Editing a minibinder against an ArsR family regulator

The target is an ArsR family transcriptional regulator from Microbulbifer.

Target sequence: MEAIQLYKHLGEETRLRILLLIAAEDELCVCELTAATGESQPKISRHLGLLRQAGLLEDERRGKWVFYRIGRDVDAWAWEILATTLKSNPDCLAQDQKRLAAMGSRPKRMRHCSA

Starting binder: GADEFERVLDEGDPARLYRRLEEAQRRFEEEPPSSDPRIRRLHRKIARGLRLGRAVGDPAFGFEQFRRAASLTDDPIVEAEVVAILER

Backbone model:
């Protein structure tokens, strides 16, 4: 991926938060991302599609759920940018991570998201 | 149990615990992937934490990202494996 393409994604607030949340949390589904960001599910799904098409995310279906991770072919330099951004900007995700924590453990989240 | 899992994750030197993750990853790489998808996902969390720590040159940061992801599990099998890895 060319640097300008990565920075175009990071320059959009919703995609920035999605990428940083997934980098920090390992993997997240749409329900978790909507809860964390406070954004609508259609908006989150649209941004996930853009990030997947760019190769920044990959998905894995588990039953009726789709989980997103940072793509396996993401270059080392792109990982360094994500990691540095995450380490140096702890307040960026503070509310998002608080909302995720309020959902409870992964089994509880999955039961909740099924309702 | 769950008390031991929380203690092991929250107590101790994050940089030393990161080295435990490095040791575990080397063992995993020498063996076939686990047949249990929960254990395979745990191994990916370990690899991610190590990658983040290397990316910024900060083992404690890398361990904290692993700890955050691992603390969300509510599965005794995964919890027991984490304890075994970190206390080995």
């Amino acid at each position: 991926m060319e640097a300008i393409q990565l920075y175009k994604h990071l320059g959009e607030e919703t995609r920035l938060r999605i990428l940083l949340l997934i980098a920090a949390e390992d993997e997240l589904c749409v329900c978790e991302l909507t809860a964390a960001t406070g954004e609508s599910q259609p908006k989150i799904s649209r941004h996930l599609g853009l990030l997947r098409q760019a190769g920044l995310l990959e998905d894995e279906r588990r039953g009726k759920w789709v989980f997103y991770r940072i793509g396996r072919d993401v270059d080392a330099w792109a990982w360094e940018i994500l990691a540095t951004t995450l380490k140096s900007n702890p307040d960026c995700l503070a509310q998002d991570q608080k909302r995720l924590a309020a959902m409870g453990s992964r089994p509880k989240r999955m039961r909740h998201c099924s309702a | 149990g769950a008390d031991e899992f929380e203690r092991v994750l929250d107590e101790g030197d994050p940089a030393r615990l990161y080295r435990r993750l490095e040791e575990a990853q080397r063992r995993f790489e020498e063996e076939p992937p686990s047949s249990d998808p929960r254990i395979r996902r745990l191994h990916r969390k370990i690899a991610r934490g190590l990658r983040l720590g290397r990316a910024v040159g900060d083992p404690a940061f890398g361990f904290e990202q692993f700890r955050r992801a691992a603390s969300l599990t509510d599965d005794p099998i995964v919890e027991a494996e984490v304890v075994a890895i970190l206390e080995r």

All structures and outcomes here are computed predictions, plausible but untested by experiment.

1. Q: The binder's Ala69 only grazes the target's Glu25 and Asp26. Does asparagine in place of Ala69 weaken predicted binding? A: No, it is about unchanged. Asn69 rests against Glu25 and hydrogen bonds to its backbone, but binder Arg44 loses a salt bridge to target Glu60, perhaps cancelling the gain. The starting design remains the reference, meaning the best so far.

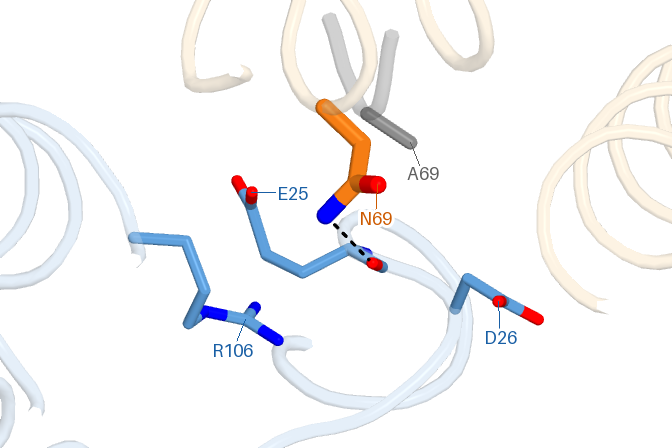
Asparagine (orange) in place of the binder's Ala69 (gray), with target Glu25, Asp26 and Arg106 in blue. Here and below, any dashes link polar atoms that lie close in one sampled model; only those that persist from model to model count as bonds in the text.

2. Q: Binder Arg51 lies against target Trp79. Is glutamine in place of Arg51 likely to strengthen binding? A: No, it is probably neutral. Glutamine keeps the Trp79 contact, which seems sufficient in this design. The reference stands.

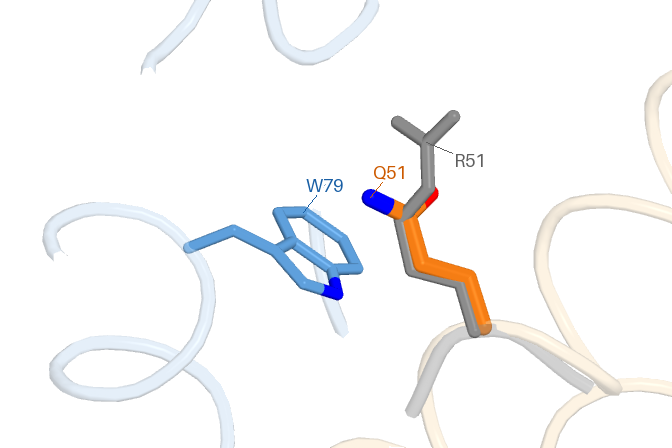
Glutamine in place of Arg51, with target Trp79.

3. Q: This mutant has lysine in place of Arg41, leucine in place of Phe61 and glutamine in place of Arg68. On the target, Arg41 touches Arg62, Phe61 touches Leu86 and Lys87, and Arg68 touches Glu25. Is the prediction better, worse or a tie? A: Far worse. The mutant cannot be placed reliably on the target, so no contacts explain the loss or single out an edit.

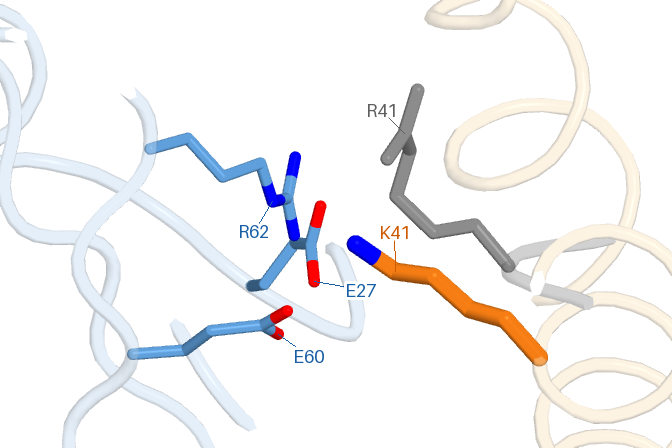
Lysine in place of Arg41, with target Glu27, Glu60 and Arg62.

4. Q: Binder Leu52 meets target Trp79 and Ala83, while binder Val56 meets Ala83, Thr84 and Lys87. Do isoleucine in place of Leu52 and phenylalanine in place of Val56 weaken predicted binding? A: Yes, greatly. No dependable bound arrangement emerges. Altered branching, a bulky ring or both may fit poorly against this target helix.

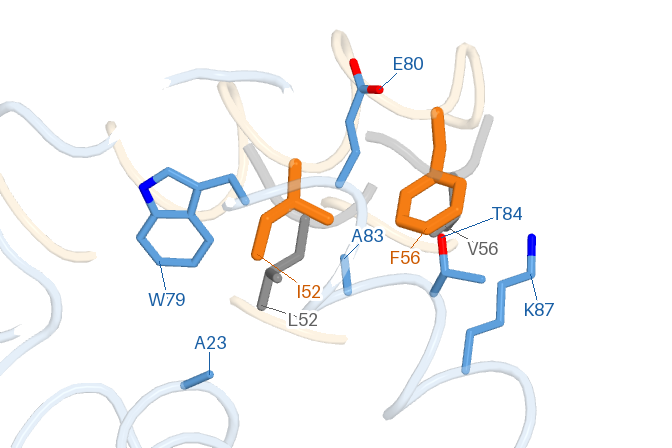
Isoleucine in place of Leu52 and phenylalanine in place of Val56, with target Trp79, Ala83, Thr84 and Lys87.

5. Q: Binder Glu30 and Glu64 have no lasting target contacts, while Leu72 touches target Arg109 and shares a backbone hydrogen bond with Arg106. Are alanine in place of Glu30, alanine in place of Glu64 and glutamine in place of Leu72 likely to strengthen binding? A: Yes, likely, and this mutant becomes the reference. Gln72 hydrogen bonds to Arg109, binder Arg51 bonds to the backbone of target Val74, and binder Arg68 meets target Ala24. A polar amide may suit the target's arginines better than leucine, though the edits cannot be credited separately.

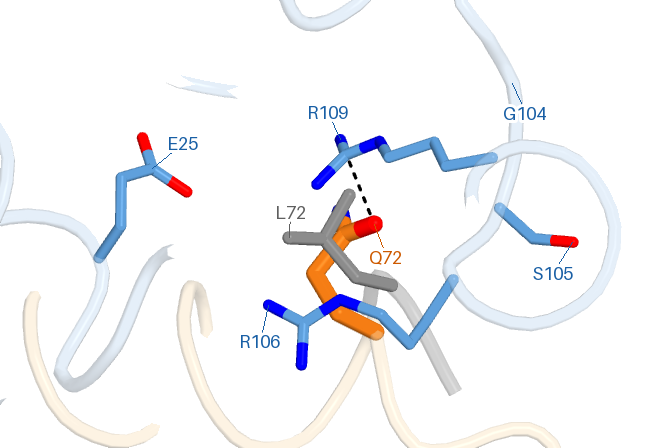
Glutamine in place of Leu72, with target Glu25, Arg106 and Arg109.

6. Q: Binder Lys45 forms a salt bridge with target Asp26. Which tag fits the prediction for glutamate in place of Lys45: better, worse or tie? A: Worse. Glu45 puts a negative charge beside Asp26, and binder Arg48 also loses its bridge to that residue. Repulsion probably outweighs the new bridge from binder Arg44 to Asp26.

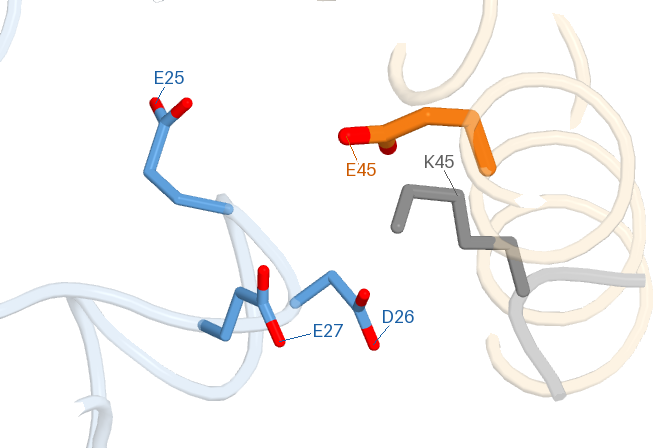
Glutamate in place of Lys45, with target Glu25, Asp26 and Glu27.

7. Q: Binder Arg48 pairs with target Asp26, leans on Trp79 and hydrogen bonds to the Ala23 backbone. Does glycine in place of Arg48 make a weaker binder? A: No, it is predicted to be stronger, and becomes the reference. Gly48 has no steady contact, but binder Arg51 gains hydrogen bonds with target Gly71 and Trp79, and binder Ala55 now reaches Trp79. Removing the arginine may let its helix settle more favorably.

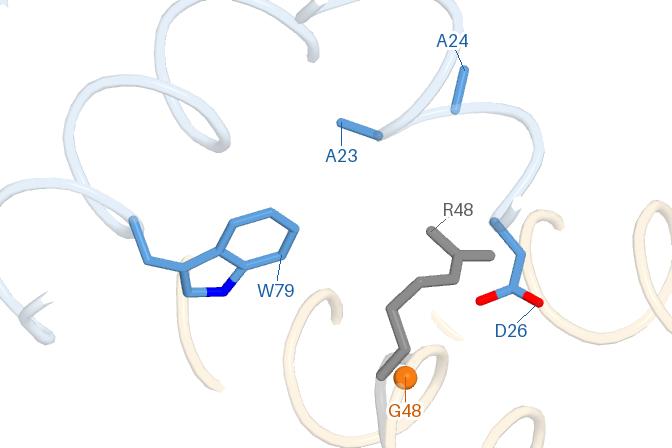
Glycine in place of Arg48, with target Ala23, Ala24, Asp26 and Trp79.

8. Q: Binder Arg44 bridges to target Glu60 and touches Arg69. Binder Arg51 engages target Trp79 and the backbones of Gly71 and Val74. Are glutamine in place of Arg44 and isoleucine in place of Arg51 likely to strengthen binding? A: No, they probably weaken it greatly. Contacts with Arg69 and Trp79 survive, but the salt bridge and Arg51's hydrogen bonds disappear. Either loss could be responsible.

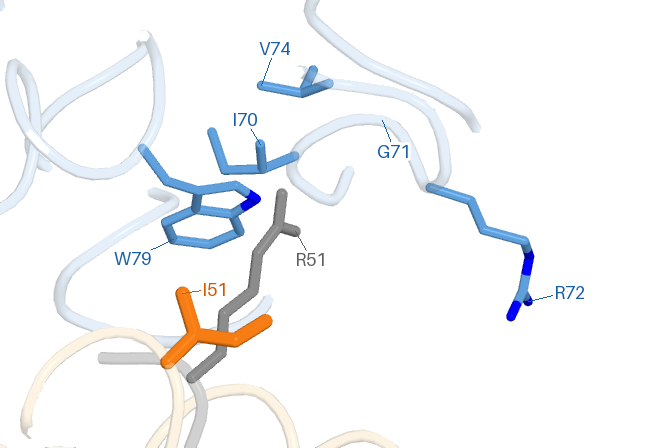
Isoleucine in place of Arg51, with target Gly71, Val74 and Trp79.

9. Q: Binder Gly48 has no regular partner on the target. Is histidine in place of Gly48 predicted to be better, worse or a tie? A: A tie, so glycine stays. His48 touches target Ala23, Asp26 and Trp79 and bonds to the Ala23 backbone, but binder Arg51 releases target Gly71 and Val74. The trade appears even, so this position need not be tiny.

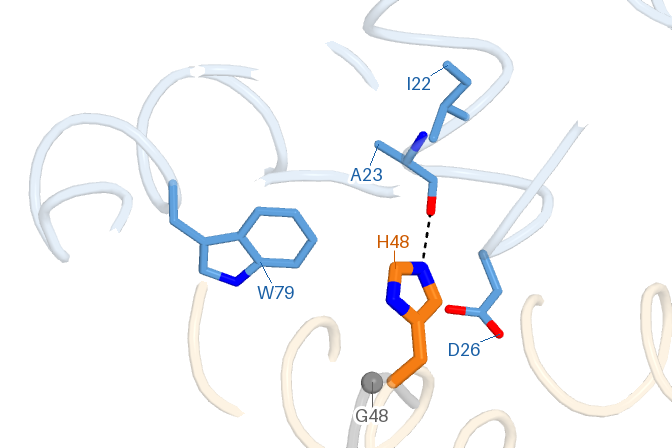
Histidine in place of Gly48, with target Ala23, Asp26 and Trp79.

10. Q: Binder Arg68 now forms a salt bridge with target Glu25 and bonds to the Ala24 backbone. Does tyrosine in place of Arg68 weaken modelled binding? A: Yes, by a wide margin. Tyr68 hydrogen bonds to Glu25 and touches target Gln97, while binder Lys45 and Arg51 lose polar contacts. A neutral ring is probably a poor substitute for positive charge beside this acidic stretch.

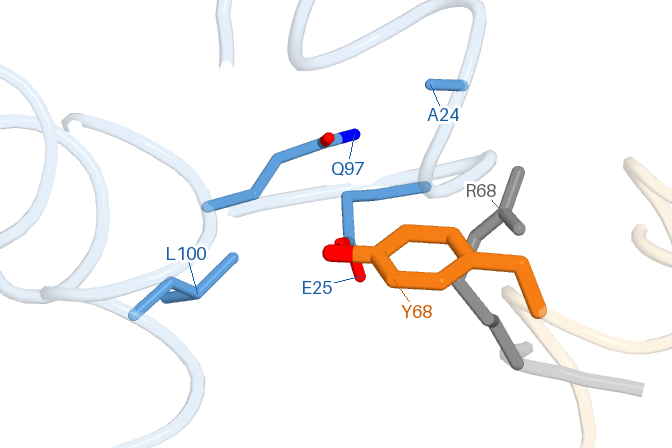
Tyrosine in place of Arg68, with target Ala24, Glu25 and Gln97.

11. Q: Binder Ile77 and Glu79 make no sustained contact with the target. Are glutamate in place of Ile77 and glutamine in place of Glu79 likely to strengthen binding? A: Yes, likely, and both enter the reference. Neither new residue engages the target, and binder Arg51 loses its bond to target Val74. The contacts do not explain this gain.

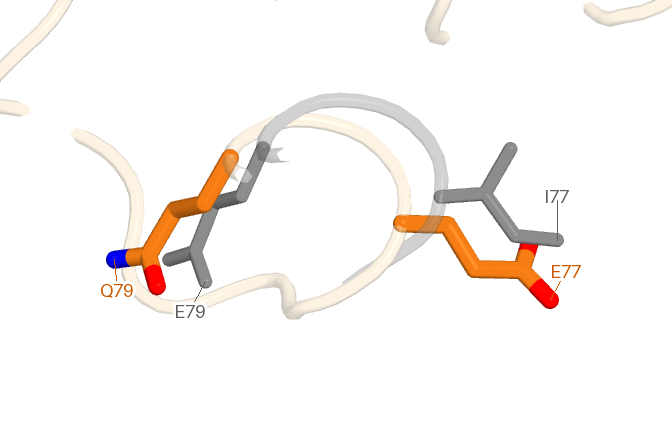
Glutamate in place of Ile77 and glutamine in place of Glu79, with no target residue near enough to draw.

12. Q: This mutant has aspartate in place of both Arg41 and Arg51, and leucine in place of Val56. On the target, Arg41 touches Arg62, Arg51 holds Gly71 and Trp79, and Val56 meets Ala83 and Lys87. Is the prediction better, worse or a tie? A: Far worse. The binder shifts, its Asp41 meeting target Arg106 and its Leu56 reaching target Glu80, while its Arg44 and Lys45 lose salt bridges. Repulsion between binder Asp51 and target Asp26 may contribute, but no edit is isolated.

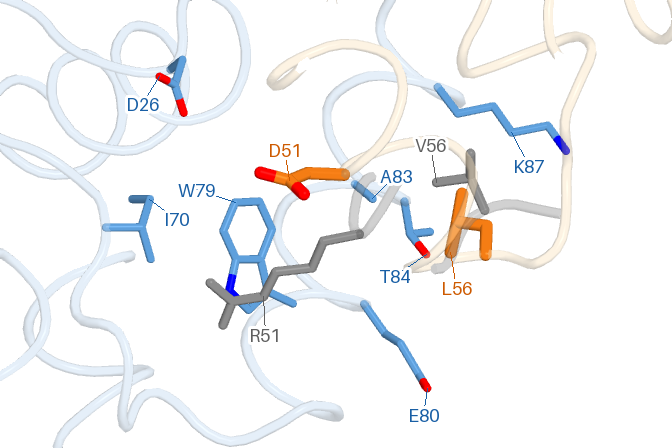
Aspartate in place of Arg51 and leucine in place of Val56, with target Asp26, Trp79, Glu80, Ala83 and Lys87.

13. Q: Binder Arg51 bonds to target Gly71 and Trp79, and binder Ala69 rests on target Asp26. Do leucine in place of Arg51 and proline in place of Ala69 weaken predicted binding? A: Yes, severely. Leu51 touches Trp79 without the hydrogen bonds, and Pro69 touches target Glu25. The missing bonds, proline's tendency to disrupt helices, or both could be the cause.

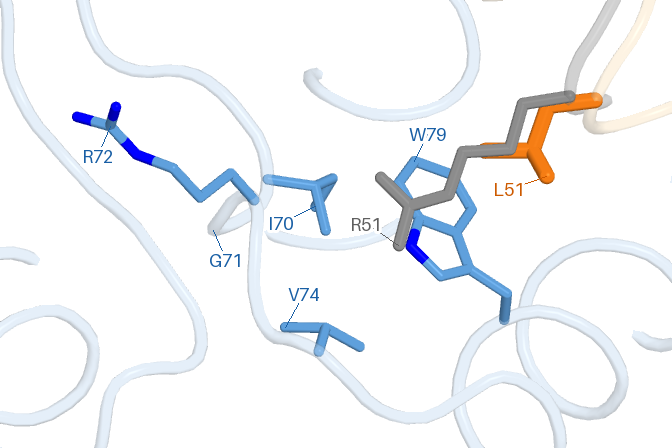
Leucine in place of Arg51, with target Gly71, Val74 and Trp79.

14. Q: Binder Phe61 sits against target Leu86 and Lys87. Is tryptophan in place of Phe61 likely to strengthen binding? A: No, it probably weakens it sharply. Trp61 keeps the same partners, but binder Arg51 loses its hydrogen bond to target Trp79, and binder Ala55 loses contact there. The larger ring may nudge the neighboring helix out of position.

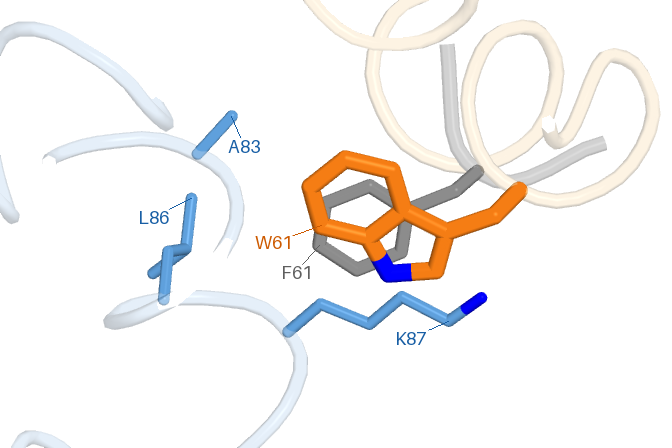
Tryptophan in place of Phe61, with target Ala83, Leu86 and Lys87.

15. Q: In the current reference, Ala69 contacts target Asp26. How is asparagine in place of Ala69 predicted to fare here: better, worse or tie? A: Far worse, although it tied in the starting design. Asn69 touches target Glu25 and bonds to the Ala24 backbone, while binder Arg44 and Lys45 lose their bridges to target Glu60 and Asp26. The intervening edits may have left less room here.

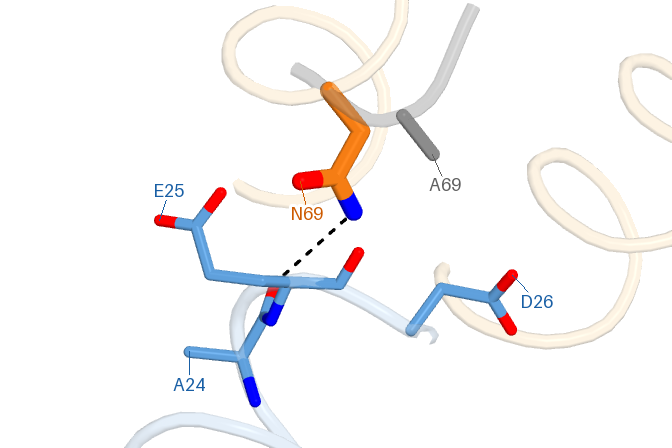
Asparagine in place of Ala69, with target Ala24, Glu25 and Asp26.

16. Q: Binder Val56 and Phe61 together cover target Ala83, Leu86 and Lys87. Do alanine in place of Val56 and aspartate in place of Phe61 weaken computed binding? A: Yes, greatly. Ala56 hardly reaches the target, and Asp61 forms a salt bridge with Lys87 but leaves Leu86. The charge pair apparently cannot repay the lost nonpolar packing.

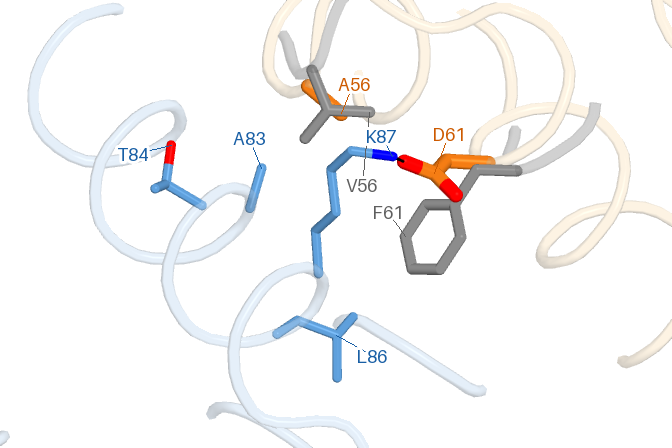
Alanine in place of Val56 and aspartate in place of Phe61, with target Ala83, Leu86 and Lys87.

17. Q: Binder Gln65 bonds to the backbone of target Ala23 and touches Ala24 and Asp26. Is the prediction for lysine in place of Gln65 better, worse or a tie? A: A tie, so glutamine stays. Lys65 lies against Ala23 and Asp26 and keeps the hydrogen bond, so it probably does much the same job.

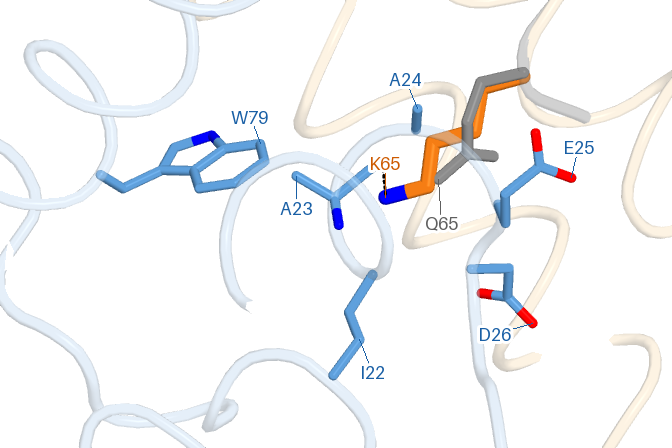
Lysine in place of Gln65, with target Ala23, Ala24 and Asp26.

The best design is mutant 11, predicted to be far better than the start. It carries Ala30, Ala64 and Gln72 from mutant 5, Gly48 from mutant 7, and its own Glu77 and Gln79.

Final binder: GADEFERVLDEGDPARLYRRLEEAQRRFEAEPPSSDPRIRRLHRKIAGGLRLGRAVGDPAFGFAQFRRAASQTDDPEVQAEVVAILER

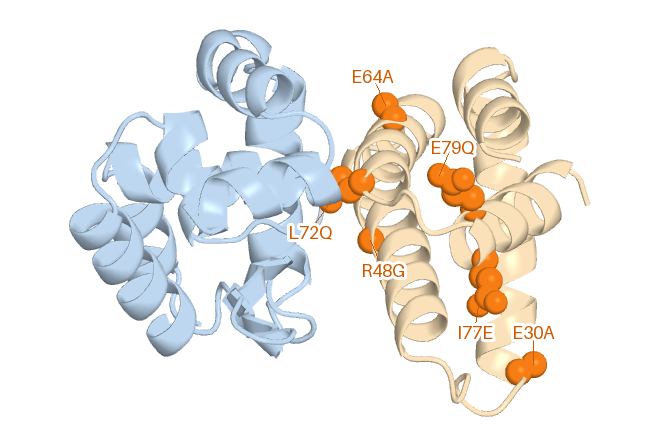
The final complex, with the target pale blue, the binder pale orange and side chains that differ from the start as orange spheres.

The predictions favor positive side chains facing this target's acidic residues: binder Lys45 at Asp26 and Glu27, Arg68 at Glu25, and Arg44 at Glu60. Binder Gln65 and Gln72 add hydrogen bonds to target Ala23 and Arg106. Binder Arg51 also looks valuable once it can reach the target's Gly71 backbone, although glutamine served equally well before that, and later replacements all came with other edits.

Along the target helix from Trp79 to Lys87, the predictions favor closely fitted nonpolar side chains, supplied by binder Leu52, Ala55, Val56 and Phe61. Elsewhere on the binder, they prefer glycine or histidine to arginine at position 48, and alanine is the safest choice tried at 69. They argue against negative charge at 45, a larger ring at 61, tyrosine at 68, and new contacts that cost existing salt bridges.